The target was an N-acetyltransferase from Streptococcus parasuis, and the binder was a 66-residue minibinder.

Target sequence: MKDLNLVAEADGQLVGHILYVASEITADGIRLPSLTFGPFSISPEHRGRGCGQALLEHSMALAENSGAVLVAITGFPDYYSRFGFVKGKEVGIRYQEDPEADYFLVKLFRPEALDDRDWWFTDPPGYEVNEAELQVFDQTFSAKEKLVLPGQLGE

Starting design: QSAIDQYLKNLKDGTKISEKQEGDIKITVYEFKDGTIRRVRQKKDRMTIEIIKDGFKLTIYVTIIN

Folding the sequences together gives this model.
């Protein structure tokens, strides 16, 4: 499983960034390939407007075709639900770091692969999500443009 | 490489209006019903997706990392 790096740009300025890192889910010694993303950042002046949606939608289309059975993230359920993310615990996948987390979300690409097992997700080796890294990515973007794409604007 | 190829195959909502090879870069252009143009430039495990609508362009640079 390979990592996916996507950088969005408008008029020569960075607008957003998303990095998918190879990961896995496990049950009873069985391993299935997955992806997780973090950081995901959109410049403050473009937040909530088309650019984040475009970057996320195109990146997930690539992730779906990578062979991963799902994408797993930590994030706000209300924001990500419109992109097809659900709480992992509601579909039999628990976050090892916090098994009852409402903020652990998954987007299933191949639900038939999960069967009726109890699956676990652990952050991939060497992978860290920390607030300093997220703040740095947010601070590196400086853009005043916005993008209108299909499905944007419905806040 | 296969993620890029599958992404291109799954562009079901667009109509391919152009495809050409310029050196080692394949360029494919898709048109969507809402007037959006998607131009995909592909070279090995790198891809650029340009999304153009109403005079605005967003460029997404994609890299697959081993």
């Amino acid at each position: 499983m390979k990592d996916l790096n996507l950088v969005a740009e408008a008029d020569g300025q960075l607008v957003g960034h998303i990095l998918y890192v190879a990961s896995e889910i496990t049950a009873d010694g069985i391993r299935l390939p997955s992806l997780t993303f973090g950081p995901f950042s959109i410049s403050p002046e473009h937040r909530g407007r088309g650019c984040g949606q475009a970057l996320l939608e195109h990146s997930m289309a690539l992730a779906e075709n990578s062979g991963a059975v799902l994408v797993a993230i930590t994030g706000f359920p209300d924001y990500y639900s419109r992109f097809g993310f659900v709480k992992g615990k509601e579909v039999g996948i628990r976050y090892q770091e916090d098994p009852e987390a409402d903020y652990f979300l998954v987007k299933l690409f191949r639900p038939e692969a999960l069967d009726d097992r109890d699956w676990w997700f652990t952050d991939p080796p060497g992978y860290e999500v920390n607030e300093a890294e997220l703040q740095v990515f947010d601070q590196t973007f400086s853009a005043k443009e916005k993008l209108v794409l299909p499905g944007q604007l419905g806040e | 490489q296969s993620a890029i190829d599958q992404y291109l195959k799954n562009l079901k909502d667009g109509t391919k209006i152009s495809e050409k090879q310029e050196g080692d870069i394949k360029i494919t252009v898709y048109e969507f019903k809402d007037g959006t143009i998607r131009r995909v430039r592909q070279k090995k495990d790198r891809m650029t997706i340009e999304i153009i609508k109403d005079g605005f362009k967003l460029t997404i640079y994609v890299t697959i990392i081993n």

No protein described here was made or tested; structures and binding effects alike are computed predictions. In the starting model, the binder's last strand lay alongside a target strand running from Asp3 to Glu9, joined to it by backbone hydrogen bonds from Thr59, Tyr61, Thr63 and Ile65. Ile60, Val62 and Ile64 on that strand packed against target residues including Leu6, Leu62 and Leu4. The binder's first helix sat over a target helix, with Tyr7 near the target's His58, Ala61 and Leu62. This design was the first reference; a variant replaced it only when predicted to bind better.

The first variant carried Y61T, in the last strand. Tyr61 paired through its backbone with the target's Val7, and also hydrogen-bonded to and packed against the target's Glu9. The variant was predicted to bind worse, and the reference stayed. Thr61 kept the backbone pairing but lost both contacts with Glu9, probably because its side chain is much smaller.

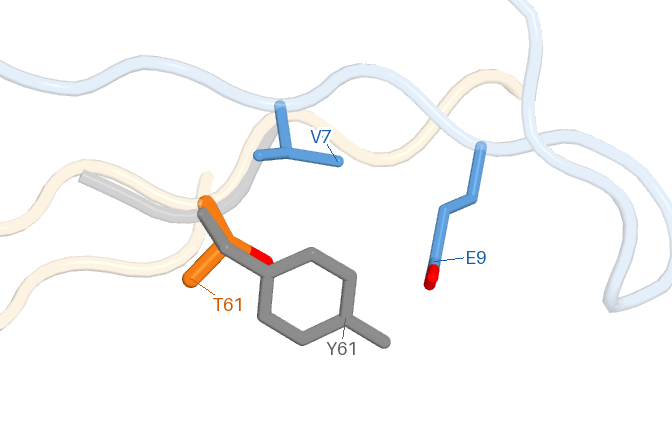
Y61T, with the old side chain in gray, the new one in orange and the target's Val7 and Glu9 in blue. Each close-up shows one of several predicted models, with close polar atoms joined by dashes; the text follows the consensus of the predictions, so the two can differ.

The next variant combined Y7W in the first helix with I65L near the end of the last strand. Tyr7 hydrogen-bonded to the target's His58 and packed on Ala61 and Leu62; Ile65 made a backbone hydrogen bond to the target's Asp3. Predicted binding was unchanged, so neither mutation was kept. Trp7 lost the hydrogen bond but packed on all three helix residues, while Leu65 kept its pairing and added contacts with Asp3 and Asn5. Trp's large aromatic surface may have offset the lost polar contact, though the pose also shifted.

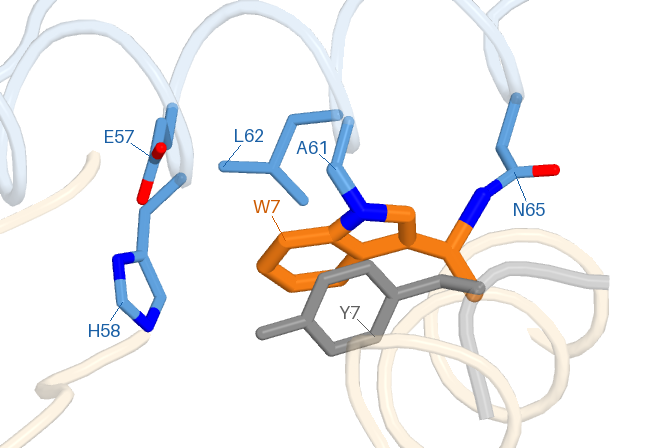
Y7W, with the target's Glu57, His58, Ala61, Leu62 and Asn65.

Two last-strand residues changed together in I60E+I64V. Ile60 packed against the target's Leu6, Leu55 and His58, and Ile64 against its Lys2 and Leu4. By the model, the pair was neither more nor less likely to bind, and the reference stood. Glu60 touched only Leu6, and Val64 had no lasting contact. Because the whole pose differed, the contacts don't show how the losses were absorbed.

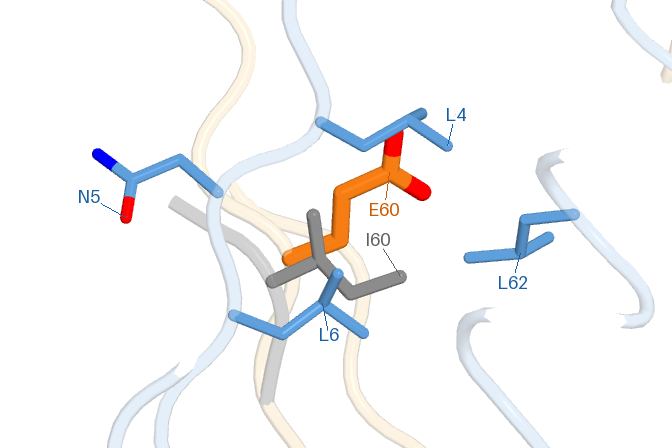
I60E, with the old binder laid onto the new pose and the target's Leu4, Asn5, Leu6 and Leu62.

Q6G was a single mutation in the first helix, where Gln6 packed against the target's Asn65. It was predicted to be helpful, and the variant became the reference. Gly6 only grazed Asn65, but Tyr7 now also packed on the target's His58, and Ile65 on its Asp3. Removing the side chain may have let the neighboring helix surface settle closer, even though glycine usually makes helices more flexible.

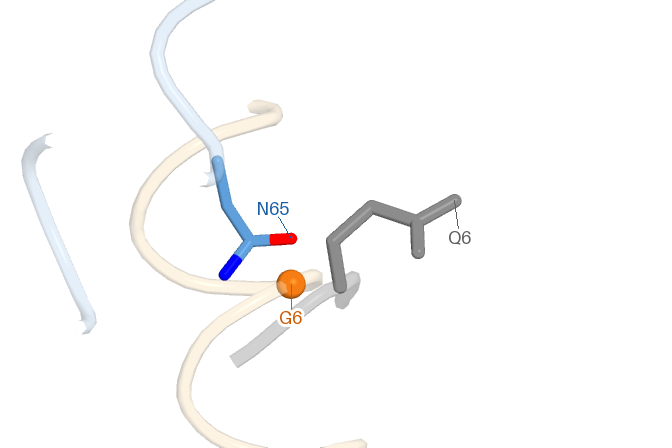
Q6G, with the target's Asn65.

L58A+I64W altered two more positions in the last strand. Leu58 packed on the target's Cys51, and Ile64 on its Lys2 and Leu4. This variant was expected to be a weaker binder and was set aside. Ala58 left only slight contact with Glu9 and Ala10, while Trp64 still reached Lys2 and Leu4. Contacts from the binder's Ala3, Tyr7 and Met47 were also lost. A smaller side chain at 58 and a bulkier one at 64 could each have contributed; the pair cannot separate them.

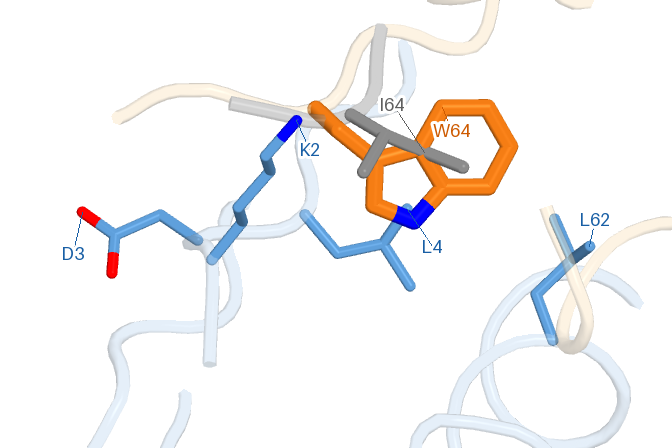
I64W, with the target's Lys2, Asp3, Leu4 and Leu62.

T63V swapped a polar side chain for a greasy one of similar size. The contact listed for Thr63 was its backbone hydrogen bond to the target's Asn5. Predicted binding was reduced, so Thr63 remained. Val63 made the same backbone bond, and the contacts do not explain the drop.

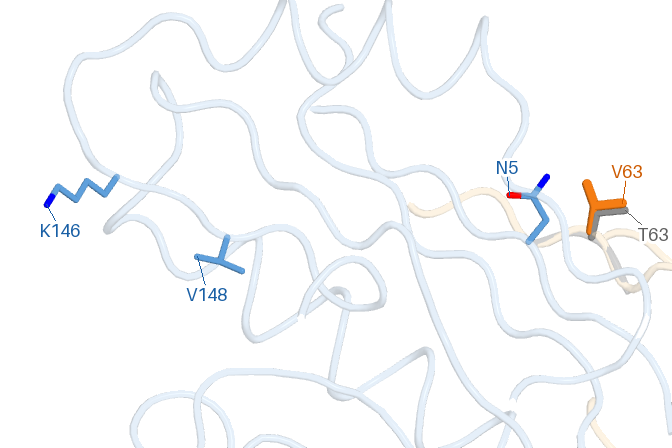
T63V, with the target's Asn5, Lys146 and Val148.

In G6D+R38Q, the helix position gained an acid and a strand arginine lost its charge. Gly6 grazed the target's Asn65; Arg38 packed on its His58. The model gave no preference between this variant and the reference, which was retained. Asp6 made no lasting contact, Gln38 only brushed His58, and Tyr7 no longer packed there. The shorter, uncharged Gln probably covered less of the histidine, but that cost did not show in the overall prediction.

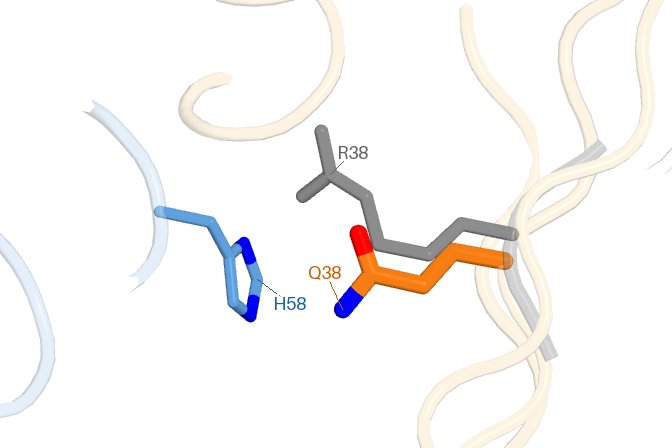
R38Q, with the target's His58.

Y7F+K57E removed the hydroxyl from Tyr7 and reversed the charge at position 57. Tyr7 bonded to the target's His58 and packed on His58, Ala61 and Leu62; Lys57 lay at the fringe of Glu9 and Ala10. The variant was predicted to bind worse and was not carried forward. Phe7 had no lasting target contact, and Glu57 sat near the target's Glu9 and Asp11, where like charges should repel. Either change might account for the result.

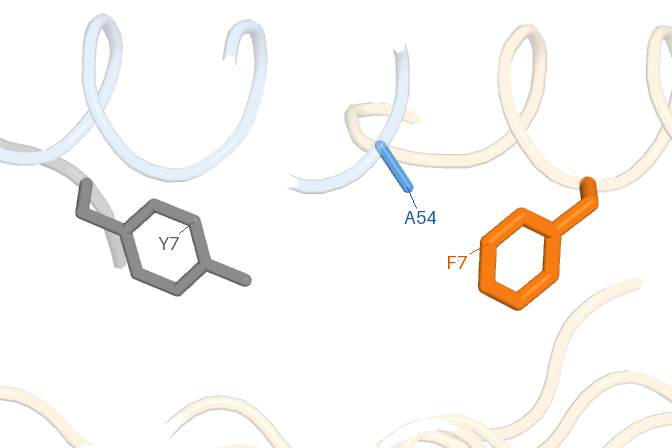
Y7F, with the old binder laid onto the new pose and the target's Ala54.

Y7V+I51Y shrank the helix residue and enlarged one in the fourth strand. Tyr7 had the contacts just described, while Ile51 packed on the target's His58. The combination was predicted to be strongly harmful, and the reference was unchanged. Val7 reached only Leu62, and Tyr51 moved to the target's Ala54. Valine has neither an aromatic ring nor a polar group to offer His58, a likely part of the problem, though Tyr51 may share the blame.

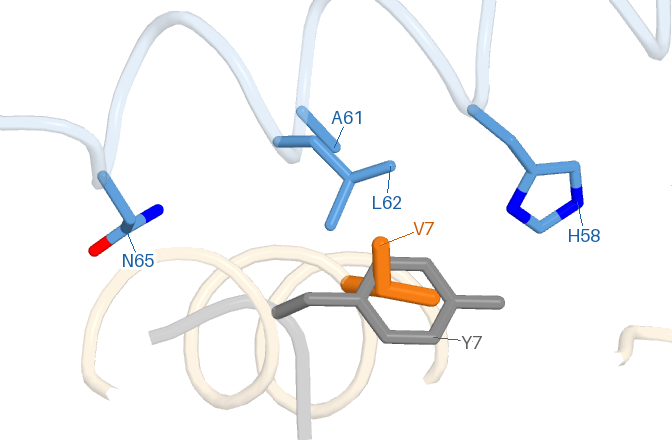
Y7V, with the target's His58, Ala61, Leu62 and Asn65.

I51A+L58Y reduced one greasy residue and replaced another with a larger aromatic. Ile51 packed on the target's His58, and Leu58 on its Cys51. By the model this variant was less likely to bind, and both original residues stayed. Ala51 lost its contact; Tyr58 packed on Ala54 and His58 and hydrogen-bonded to His58. That new bond evidently did not make up for the other changes, perhaps including the greasy surface lost at 51.

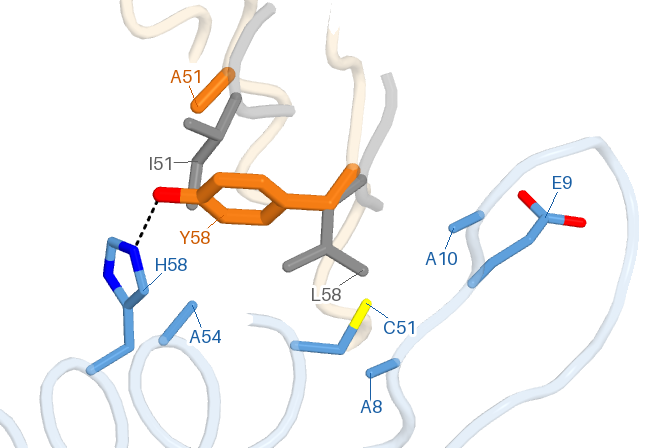
I51A+L58Y, with the target's Ala8, Glu9, Ala10, Cys51, Ala54 and His58.

G6E+I65V placed a longer acid in the helix and trimmed the strand residue. Gly6 still only grazed the target's Asn65, while Ile65 paired with Asp3 through its backbone and packed against it. The variant was expected to be a weaker binder, so the reference held. Glu6 had no lasting contact, and Val65 kept its backbone bond but not its packing. Valine's smaller side chain may explain the lost packing, but the penalty cannot be assigned to either mutation.

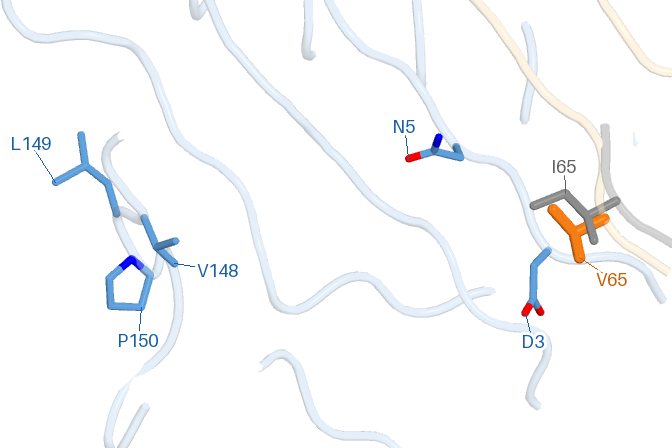
I65V, with the target's Asp3, Asn5, Val148, Leu149 and Pro150.

A3I+R38Y enlarged a helix residue and put an aromatic in the third strand. Ala3 made a backbone hydrogen bond to the target's Asn65 and packed on Ser66; Arg38 packed on His58. Predicted binding improved, and both mutations entered the reference. Ile3 packed on Leu4, Leu62 and Ser66, while Tyr38 both packed on and hydrogen-bonded to His58. More greasy surface at 3 and an aromatic, polar partner for His58 are both plausible reasons.

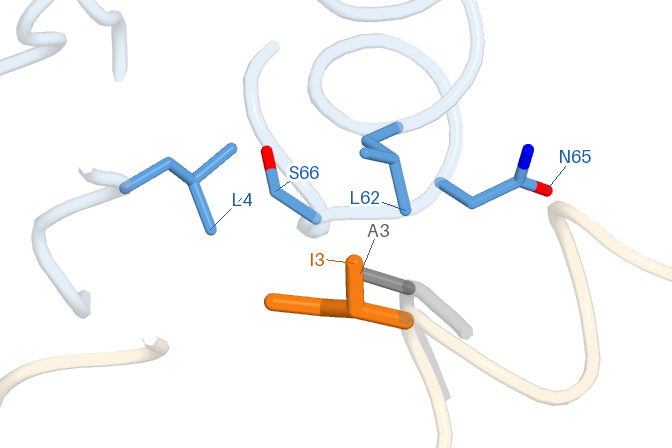
A3I, with the target's Leu4, Leu62, Asn65 and Ser66.

I64T tested a smaller, more polar residue where Ile64 packed on the target's Lys2 and Leu4. It was predicted to be harmful, and Ile64 stayed. Thr64 only skimmed Asp3 and Leu4, and nearby contacts from the binder's Ile3 and Asn66 disappeared. Since the similarly sized valine was tolerated alongside I60E, polarity may matter here as well as size.

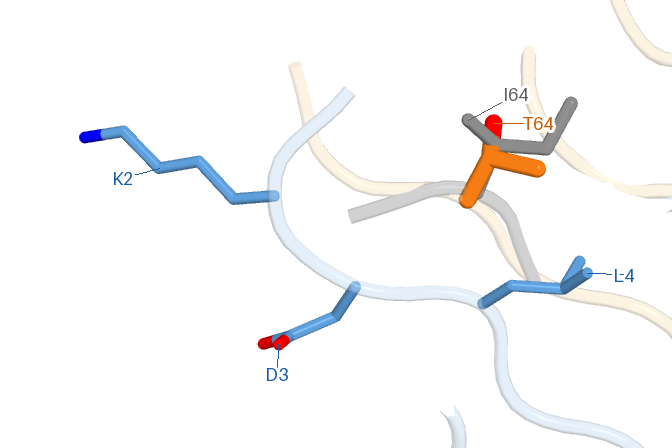
I64T, with the target's Lys2, Asp3 and Leu4.

I3T returned to the helix position where Ile3 packed on the target's Leu4, Leu62 and Ser66. The mutation was predicted to be harmless but no improvement, so Ile3 was kept. Thr3 packed on Leu62, Asn65 and Ser66, and the binder's Asn10 gained a hydrogen bond to Asn65. Polar contacts may have balanced the lost greasy surface.

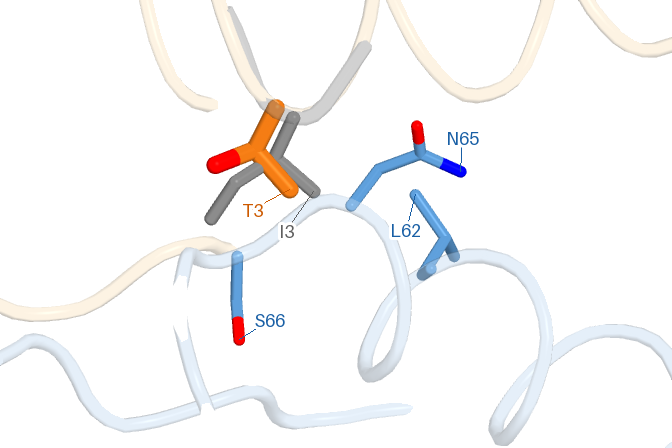
I3T, with the old binder laid onto the new pose and the target's Leu62, Asn65 and Ser66.

L58K+T59N changed neighbors in the last strand. Leu58 lightly touched a patch including the target's Ala8, Ala10, Cys51 and Ala54; Thr59 made a backbone hydrogen bond to Glu9. This variant was predicted to bind far worse and was dropped. The model was too unsure of its placement for new contacts to be read. A charged lysine suits a mostly greasy patch poorly, but Asn59 may also have contributed.

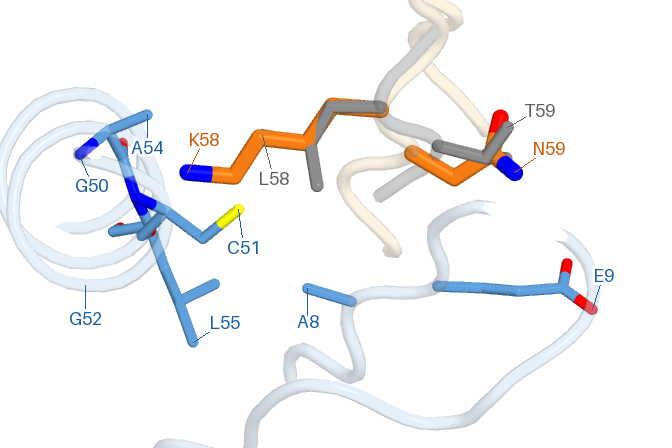
L58K+T59N laid onto the earlier design's pose, with the target's Ala8, Glu9, Gly50, Cys51, Gly52, Ala54 and Leu55.

I4M+R46K altered one helix residue and one in the fourth strand, neither with a lasting target contact. The pair was predicted to bind better, and both mutations were carried forward. Met4 and Lys46 still made no lasting contact, so the interface does not explain the gain.

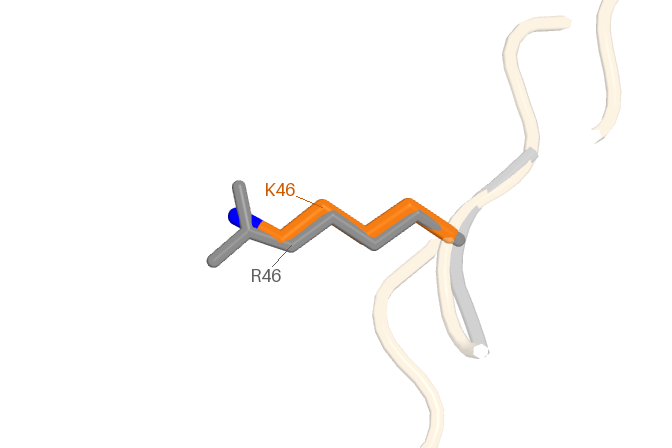
R46K, with the old binder laid onto the new pose; no target residue is close enough to be drawn.

That last variant was the overall best, predicted to bind far better than the starting design. It carried A3I, I4M, Q6G, R38Y and R46K.

Final design: QSIMDGYLKNLKDGTKISEKQEGDIKITVYEFKDGTIYRVRQKKDKMTIEIIKDGFKLTIYVTIIN

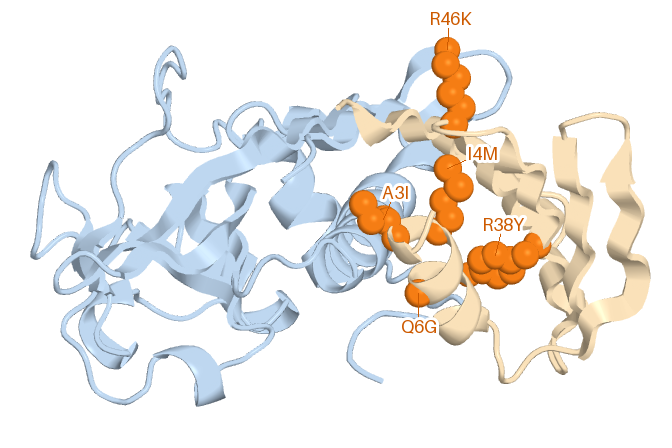
The whole final complex, with the target in pale blue, the binder in pale orange and the side chains that differ from the start as orange spheres.

Taken together, the predictions favor a binder strand that pairs with the target's Asp3–Glu9 strand through residues 59, 61, 63 and 65. Backbone pairing alone was not enough: Tyr61 was favored for its reach to Glu9, and Thr63 over valine for reasons the contacts leave open. Between those positions, Ile64 suited the greasy edge near Leu4 better than threonine did. Leu58 looks best left medium-sized and greasy, since alanine, tyrosine and lysine all appeared in weaker variants, though always with a second mutation.

The target's His58 was the other focus. Tyr7 and Tyr38 could both pack on it and hydrogen-bond to it, and Ile51 added greasy contact. At position 7, tryptophan seemed tolerable, while phenylalanine and valine came with losses, again in pairs. Position 6 favored glycine over glutamine, and the acids tried there brought no gain. Position 3 accepted isoleucine or threonine equally. The predictions therefore advise against shrinking Tyr61, making position 64 polar, or placing a charge at 58, and they urge caution about adding acids near Glu9 and Asp11.